The target is a carrier domain-containing protein from Pseudonocardiaceae, and the sequence here may be just one domain of it. The site in question is a mostly helical surface with adjoining loops, where hydrophobic side chains lie among polar and charged ones.

Target sequence: MPTPAFDSILLRHLRFAPDGQPLEPDASLRELGLDSMRSVELLFDLEDHYQVTLDEEALNAATFATPRSLYDAVLRAGGSESGALAS

The binder is a nanobody (VHH) of 117 residues, which starts as: QVQLAESGGGLVQPGGSLRLSCSASGGDIELEAYGWYRQAPGKQRELVASIKTDEGGTTNYADSVKGRFTISRDNVEKRVYLEMNNLKPEDTAVYYCNAGKDYRFYWGQGTQVTVSS

Predicted complex (target, then binder):
Amino acid sequence: MPTPAFDSILLRHLRFAPDGQPLEPDASLRELGLDSMRSVELLFDLEDHYQVTLDEEALNAATFATPRSLYDAVLRAGGSESGALAS
Amino acid sequence: QVQLAESGGGLVQPGGSLRLSCSASGGDIELEAYGWYRQAPGKQRELVASIKTDEGGTTNYADSVKGRFTISRDNVEKRVYLEMNNLKPEDTAVYYCNAGKDYRFYWGQGTQVTVSS
Repeated sequence: MPTPAFDSILLRHLRFAPDGQPLEPDASLRELGLDSMRSVELLFDLEDHYQVTLDEEALNAATFATPRSLYDAVLRAGGSESGALAS
Repeated sequence: QVQLAESGGGLVQPGGSLRLSCSASGGDIELEAYGWYRQAPGKQRELVASIKTDEGGTTNYADSVKGRFTISRDNVEKRVYLEMNNLKPEDTAVYYCNAGKDYRFYWGQGTQVTVSS
């Protein structure tokens, strides 16, 4: 389940994210305005915050489909909330 | 398999100019966008400029380079350029060409740009 800390990073990169609304874990990130170029910036922010590197196999459309799928990829790469840098 | 290659980096004095070039080869996949990123020692890689491959050719620039840098693309040759004018020491970095489609990202090996007296 994505955390508020994760969601705050993600929201910075979404063009159409609703103001003041919770980010649904299974919402379509593409529909919220995450394009391929924005996803590069998002990836760098997530990797820096969680101190992980997502490998080539993790970088695909399925991973970037929803907040849940992207958060799960961060966890699979070894990220944790206890090891994350302060945002 | 898409392959990107950068050229045009080097040493230049402050106020000088350089033109970076990026060529895409391999594969028949049309890319959605090209970008130039840079990374200075000890810093995160940052977007410098991007250009979409559609008819509009929409460009985007980092605030720190607006008015000094220009991205352009040659549709026929699948090349992307970064014209860098009025260079400053703060522009010193390794510059990377990037291209993407469907959340797959391709990167060049980088070219060093050094702005120093």

All structures and effects on binding described here come from computation, not experiment. Residues are numbered sequentially along each chain, without an antibody numbering scheme. Each variant is made from the baseline, the best design so far, and compared with it. The first baseline is the starting nanobody, which has no reliable predicted position on the target.

## Y34P

Is Y34P, in the binder's CDR1, an upgrade? No, it is a predicted downgrade. Neither version settles convincingly on the target, so contacts cannot explain the result. Proline restricts the backbone and removes an amide hydrogen, which may disturb the nanobody's local structure.

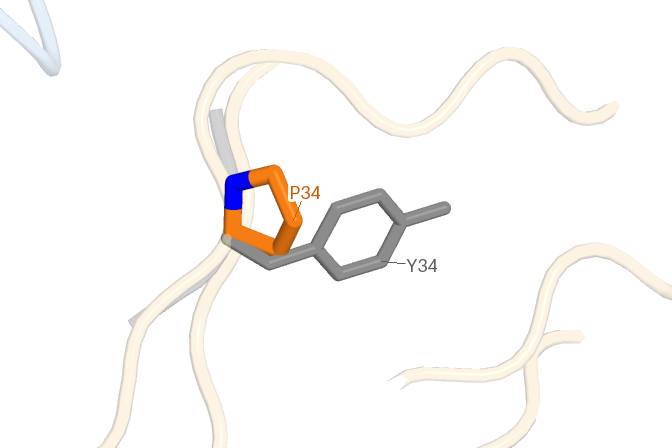
Y34P is shown with the old binder laid onto the new pose, the old side chain gray and the new one orange, and no target residue (blue in other close-ups) near enough to draw. Here and below, any dashes link polar atoms that lie close in one sampled model; the text follows the consensus of the predictions, so the two can differ.

## E32K

What is the verdict on E32K, also in CDR1? Detrimental, by prediction. The substitution turns a negative side chain positive, but with no dependable pose before or after, the loss cannot be traced to any target residue. The binder keeps Glu32.

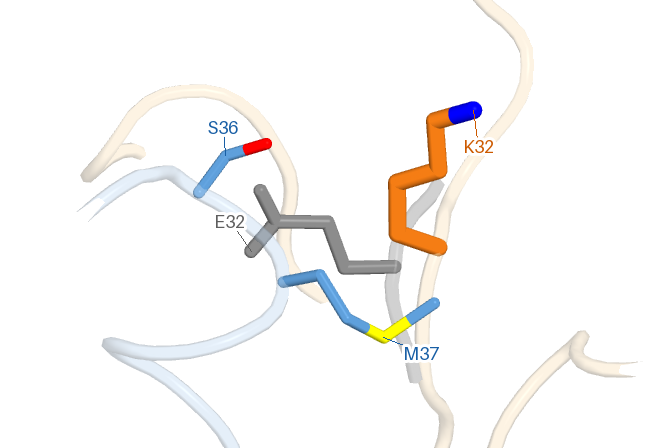
E32K is shown near target Ser36 and Met37, with the old binder laid onto the new pose.

## G100Q

Assume G100Q is introduced in CDR3. Is binding predicted to drop? No, it is predicted to rise sharply. The binder now takes up a defined position, with Gln100 resting against target Ser36 and Met37. Glutamine offers packing surface that glycine lacks, and it may also make the loop less floppy. This variant becomes the baseline.

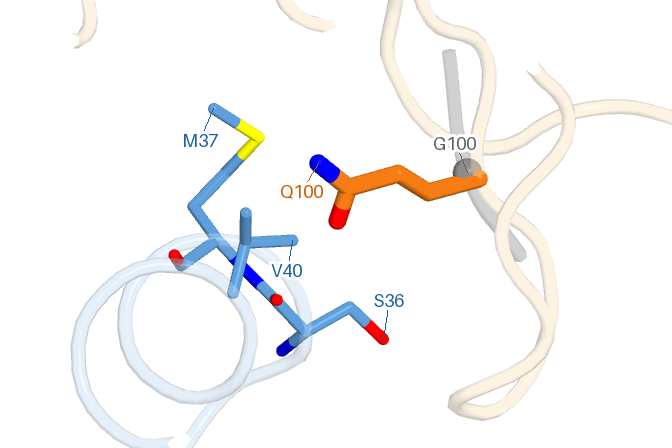
G100Q is shown with target Ser36, Met37 and Val40.

## Y103W

Does Y103W in CDR3 weaken or strengthen the association with the target? It is predicted to weaken it. Binder Tyr103 lies among target Asp35, Ser36, Ser39, Asn60, Ala61 and Phe64, and hydrogen-bonds to the backbone of Leu34. Tryptophan touches all these residues but loses the bond. Its bulkier ring may fit less well, with no new bond to compensate.

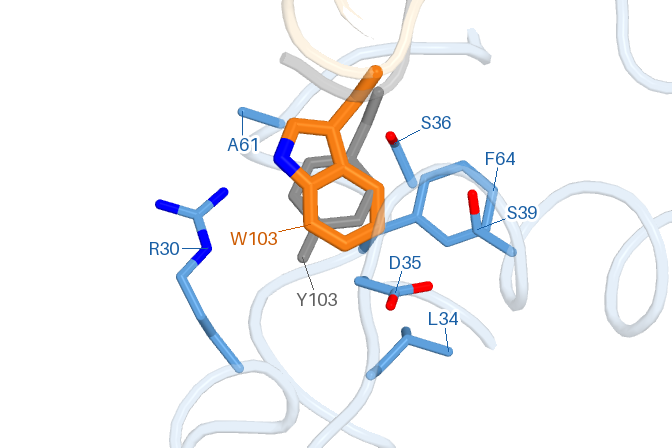
Y103W is shown among target residues including Leu34, Ser36 and Phe64.

## Y103F

Is Y103F an upgrade? No, the prediction is more of a sidegrade. Phenylalanine keeps tyrosine's neighbours and still touches target Leu34, though it has no hydroxyl to bond with it. Its backbone gains a hydrogen bond to target Ser36. The hydroxyl therefore seems dispensable when the ring size is preserved, perhaps helped by that new bond. The baseline keeps Tyr103.

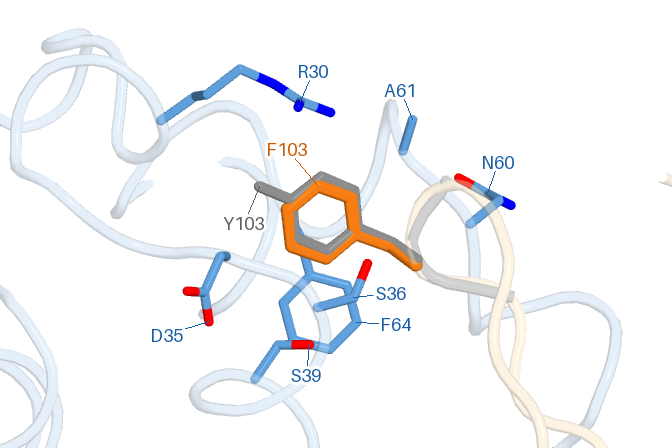
Y103F is shown with target neighbours including Ser36, Asn60 and Phe64.

## D102Q

What is the verdict on D102Q in CDR3? Detrimental to predicted binding. Both aspartate and glutamine only graze target Asn60 and Ala61, and binder Gln100 even gains a contact with target Val40. The contacts do not account for the loss, though the short, charged aspartate may help shape the loop.

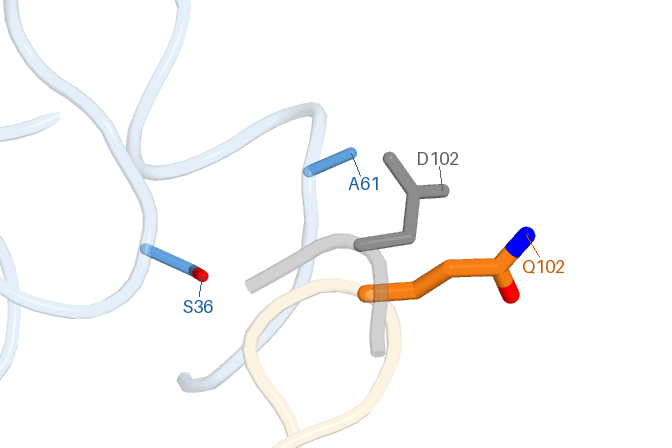
D102Q is shown beside target Ser36 and Ala61.

## S50F and Y103T

Suppose S50F in CDR2 and Y103T in CDR3 are introduced together. Is binding predicted to drop? Yes, steeply. In the baseline, binder Ser50 sits against target Met37, and the Tyr103 ring reaches both the Asp35 and Phe64 sides of the target's site. The variant can no longer be placed reliably. Phenylalanine may crowd Met37, and threonine may be too small to replace a ring, but their effects cannot be separated.

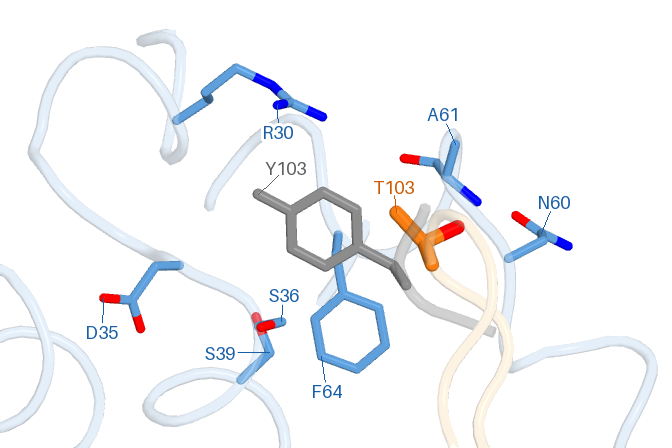
Y103T is shown with target residues including Asp35, Ser39 and Phe64.

## Y103D and F105L

Does pairing Y103D with F105L in CDR3 weaken or strengthen the association? It greatly weakens the modelled association. Binder Phe105 normally meets target Ser39 and a hydrophobic patch of Val40, Leu43, Leu59 and Phe64. With this ring and that of Tyr103 both gone, no convincing pose remains. Burying aspartate's charge is probably costly, and leucine may cover the patch less fully.

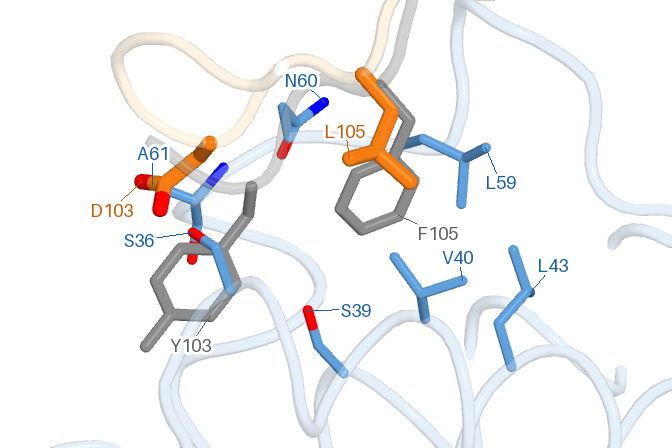
Y103D and F105L are laid onto the earlier design's pose, near target Ser36, Val40, Leu43 and Leu59.

## Y103F and F105E

Is Y103F with F105E an upgrade? No, it is a large predicted downgrade. The binder loses the defined position in which Tyr103 and Phe105 both meet target Ser39 and Phe64. Since Y103F alone is about neutral, F105E is the likely cause, at least in this pairing. A carboxylate would be poorly solvated against target Val40, Leu43 and Leu59.

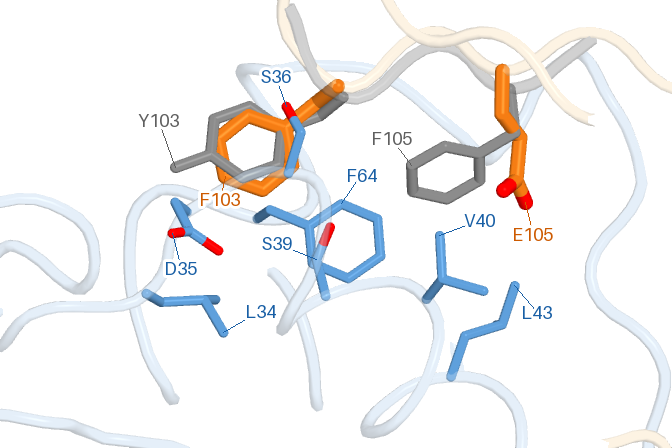
Y103F and F105E are laid onto the earlier design's pose, near target Ser39, Val40, Leu43 and Phe64.

## D102R

What is the verdict on D102R? Highly detrimental, by prediction. Binder Asp102 only brushes target Asn60 and Ala61, yet arginine here leaves no trustworthy pose. Such light contacts do not explain so large a loss. A long, positive side chain might distort CDR3 or be repelled by target Arg30.

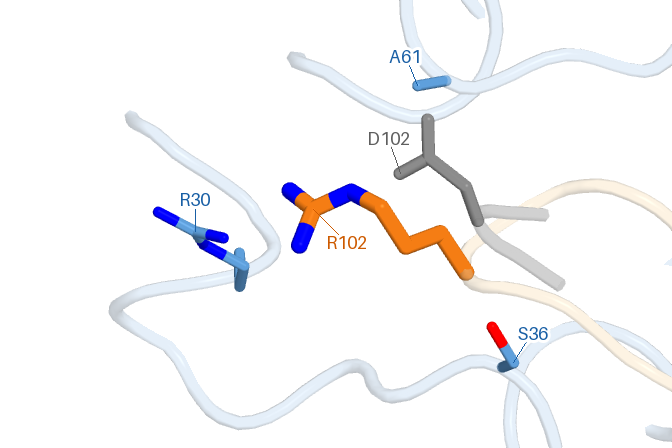
D102R is laid onto the earlier design's pose, with target Arg30, Ser36 and Ala61.

## D102Y and Y103D

Assume D102Y and Y103D are introduced. Is binding predicted to drop? Yes, by a wide margin. The two neighbours exchange side chains, and the binder's placement becomes uncertain. A tyrosine at 102 apparently cannot stand in for the one that reaches target Leu34 and Phe64 from 103, although either substitution could be responsible.

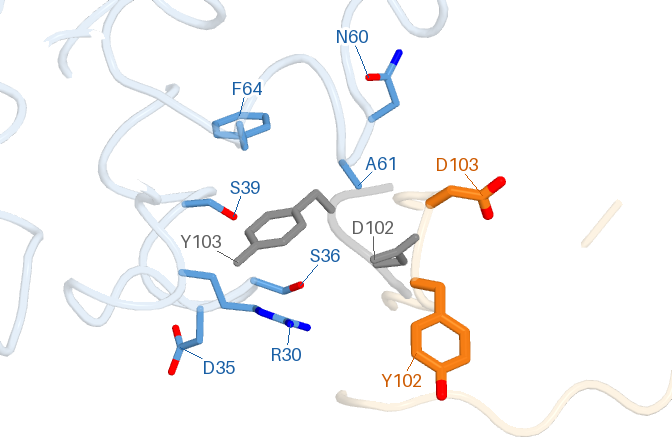
D102Y and Y103D are laid onto the earlier design's pose, near target Arg30, Asp35, Asn60 and Phe64.

## A33G

Does A33G in CDR1 weaken or strengthen the association? It is predicted to strengthen it greatly. Binder Ala33 makes only glancing contact with target Met37, and glycine makes no lasting contact at all.

The gains appear nearby: binder Glu32 now hydrogen-bonds to target Ser36, and binder Lys52 forms a salt bridge with target Asp35. Removing the methyl group may give these residues the room or backbone freedom to reach their partners. A33G joins G100Q in the baseline.

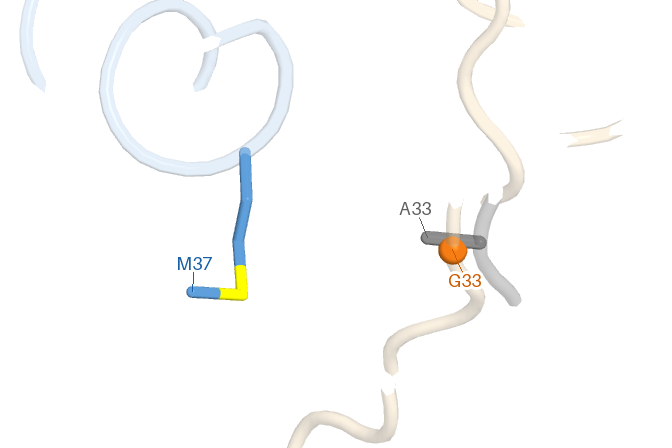
A33G is shown beside target Met37.

## K101M and Y103W

Is K101M with Y103W, both in CDR3, an upgrade? No, it is computed to be a severe downgrade. Methionine gives up the faint contact of binder Lys101 with target Ser36. Tryptophan keeps most of the packing, but loses the contact with target Arg30 and the hydrogen bonds to the Leu34 and Asn60 backbones that Tyr103 makes in this baseline.

The backbone bond between binder Asp102 and target Ala61 also disappears. The larger ring may displace the loop, in keeping with its earlier result, though K101M could contribute.

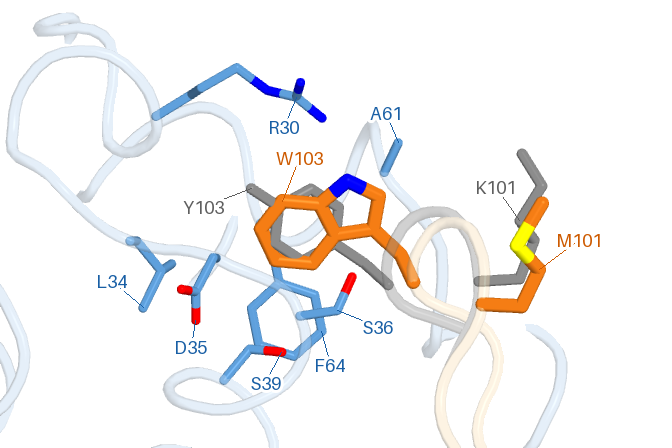
K101M and Y103W are shown with target residues including Arg30, Leu34, Ser36 and Ala61.

## D102T and Y103T

What is the verdict on D102T with Y103T? Strongly detrimental to expected binding. In the baseline, binder Asp102 and Tyr103 bond backbone to backbone with target Ala61 and Asn60, respectively. With two threonines, no dependable pose is found. Their branching close to the backbone may disfavour this loop shape, and neither replaces the ring's broad surface.

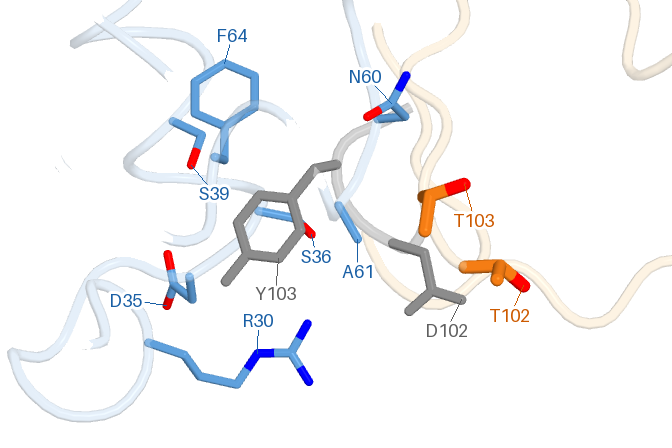
D102T and Y103T are laid onto the earlier design's pose, near target Ser36, Asn60, Ala61 and Phe64.

## D102F and Y103I

Suppose D102F and Y103I are introduced. Is binding predicted to drop? Yes, heavily. The bonds to target Asn60 and Ala61 can no longer be traced, because the binder has no settled position. Hydrophobicity alone seems insufficient for this partly polar stretch of the target, though the loss cannot be assigned to one substitution.

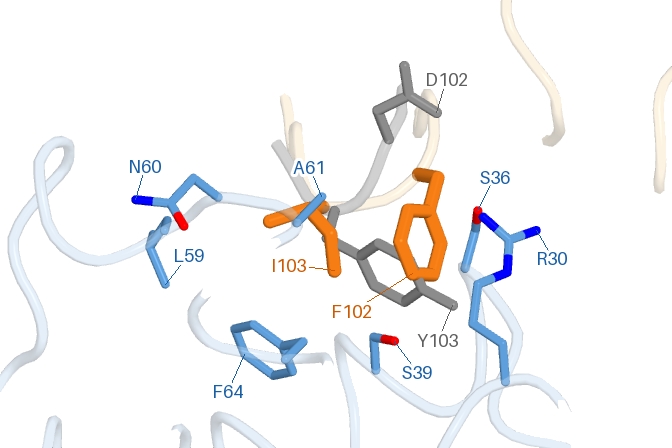
D102F and Y103I are shown with target residues including Leu59, Asn60, Ala61 and Phe64.

## K52Y and F105H

Does combining K52Y in CDR2 with F105H in CDR3 weaken or strengthen the association? It strengthens the predicted association. Binder Tyr52 trades lysine's salt bridge for a hydrogen bond to the same target Asp35, and lies against both Asp35 and Met37. Binder His105 loses contact with target Phe64, but stays against Ser39, Val40, Leu43 and Leu59 and adds a hydrogen bond to Ser39.

Elsewhere, binder Gln100 reaches target Val40, and the backbone of binder Asp102 bonds to target Ser36. Rings with a polar group plausibly suit these mixed surfaces, but neither substitution can be credited alone. Both are carried forward.

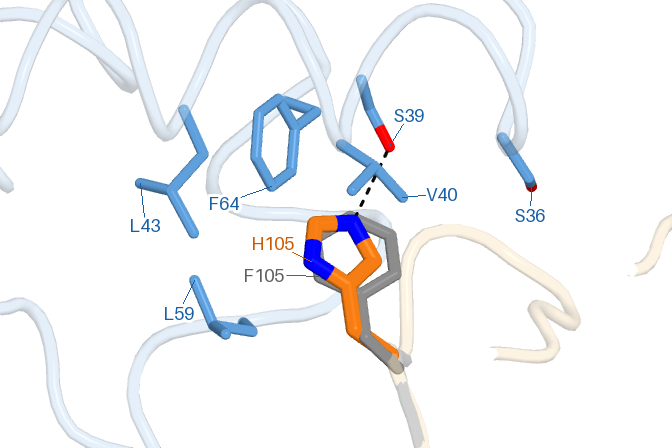
F105H is shown with target Ser36, Ser39, Val40, Leu43, Leu59 and Phe64.

## The resulting design

The best design overall carries A33G, K52Y, G100Q and F105H: QVQLAESGGGLVQPGGSLRLSCSASGGDIELEGYGWYRQAPGKQRELVASIYTDEGGTTNYADSVKGRFTISRDNVEKRVYLEMNNLKPEDTAVYYCNAQKDYRHYWGQGTQVTVSS

It is predicted to bind far better than the starting nanobody, and its interface is modelled with confidence.

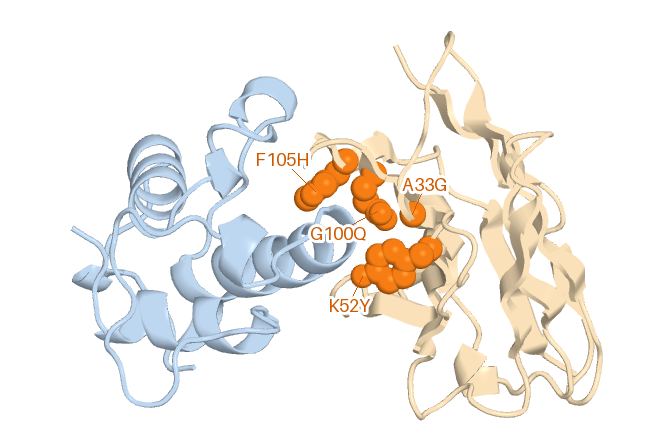
The whole final complex is shown with the target pale blue, the binder pale orange and the side chains that differ from the start as orange spheres.

## What this target wants from a binder

The predictions favour an interface centred on the binder's CDR3. Position 103 does best with a six-membered aromatic ring, tyrosine or phenylalanine, lying between target Leu34 and Phe64. Glutamine at 100 covers target Ser36, Met37 and Val40. Aspartate is preferred at 102, even though its bonds to the target run through its backbone. Position 105 suits a ring against target Val40, Leu43 and Leu59, with histidine also bonding to Ser39.

Outside CDR3, the predictions favour glycine at 33, beside a Glu32 that bonds to target Ser36. Tyrosine at 52, against target Asp35 and Met37, is favoured in combination with His105. The binder's framework also takes part, though no variant tests it: Tyr37, Arg45 and Trp107 surround target Phe44, Tyr37 and Leu47 meet target Glu41, and Gln44 bonds to target Asp48.

The predictions argue against tryptophan at binder position 103, glutamine or arginine at 102, and probably glutamate at 105. Proline at 34 and lysine at 32 are disfavoured in the starting design. Non-aromatic residues at 103 also look worth avoiding: although they are only tested alongside other substitutions, every such variant is predicted to bind far worse.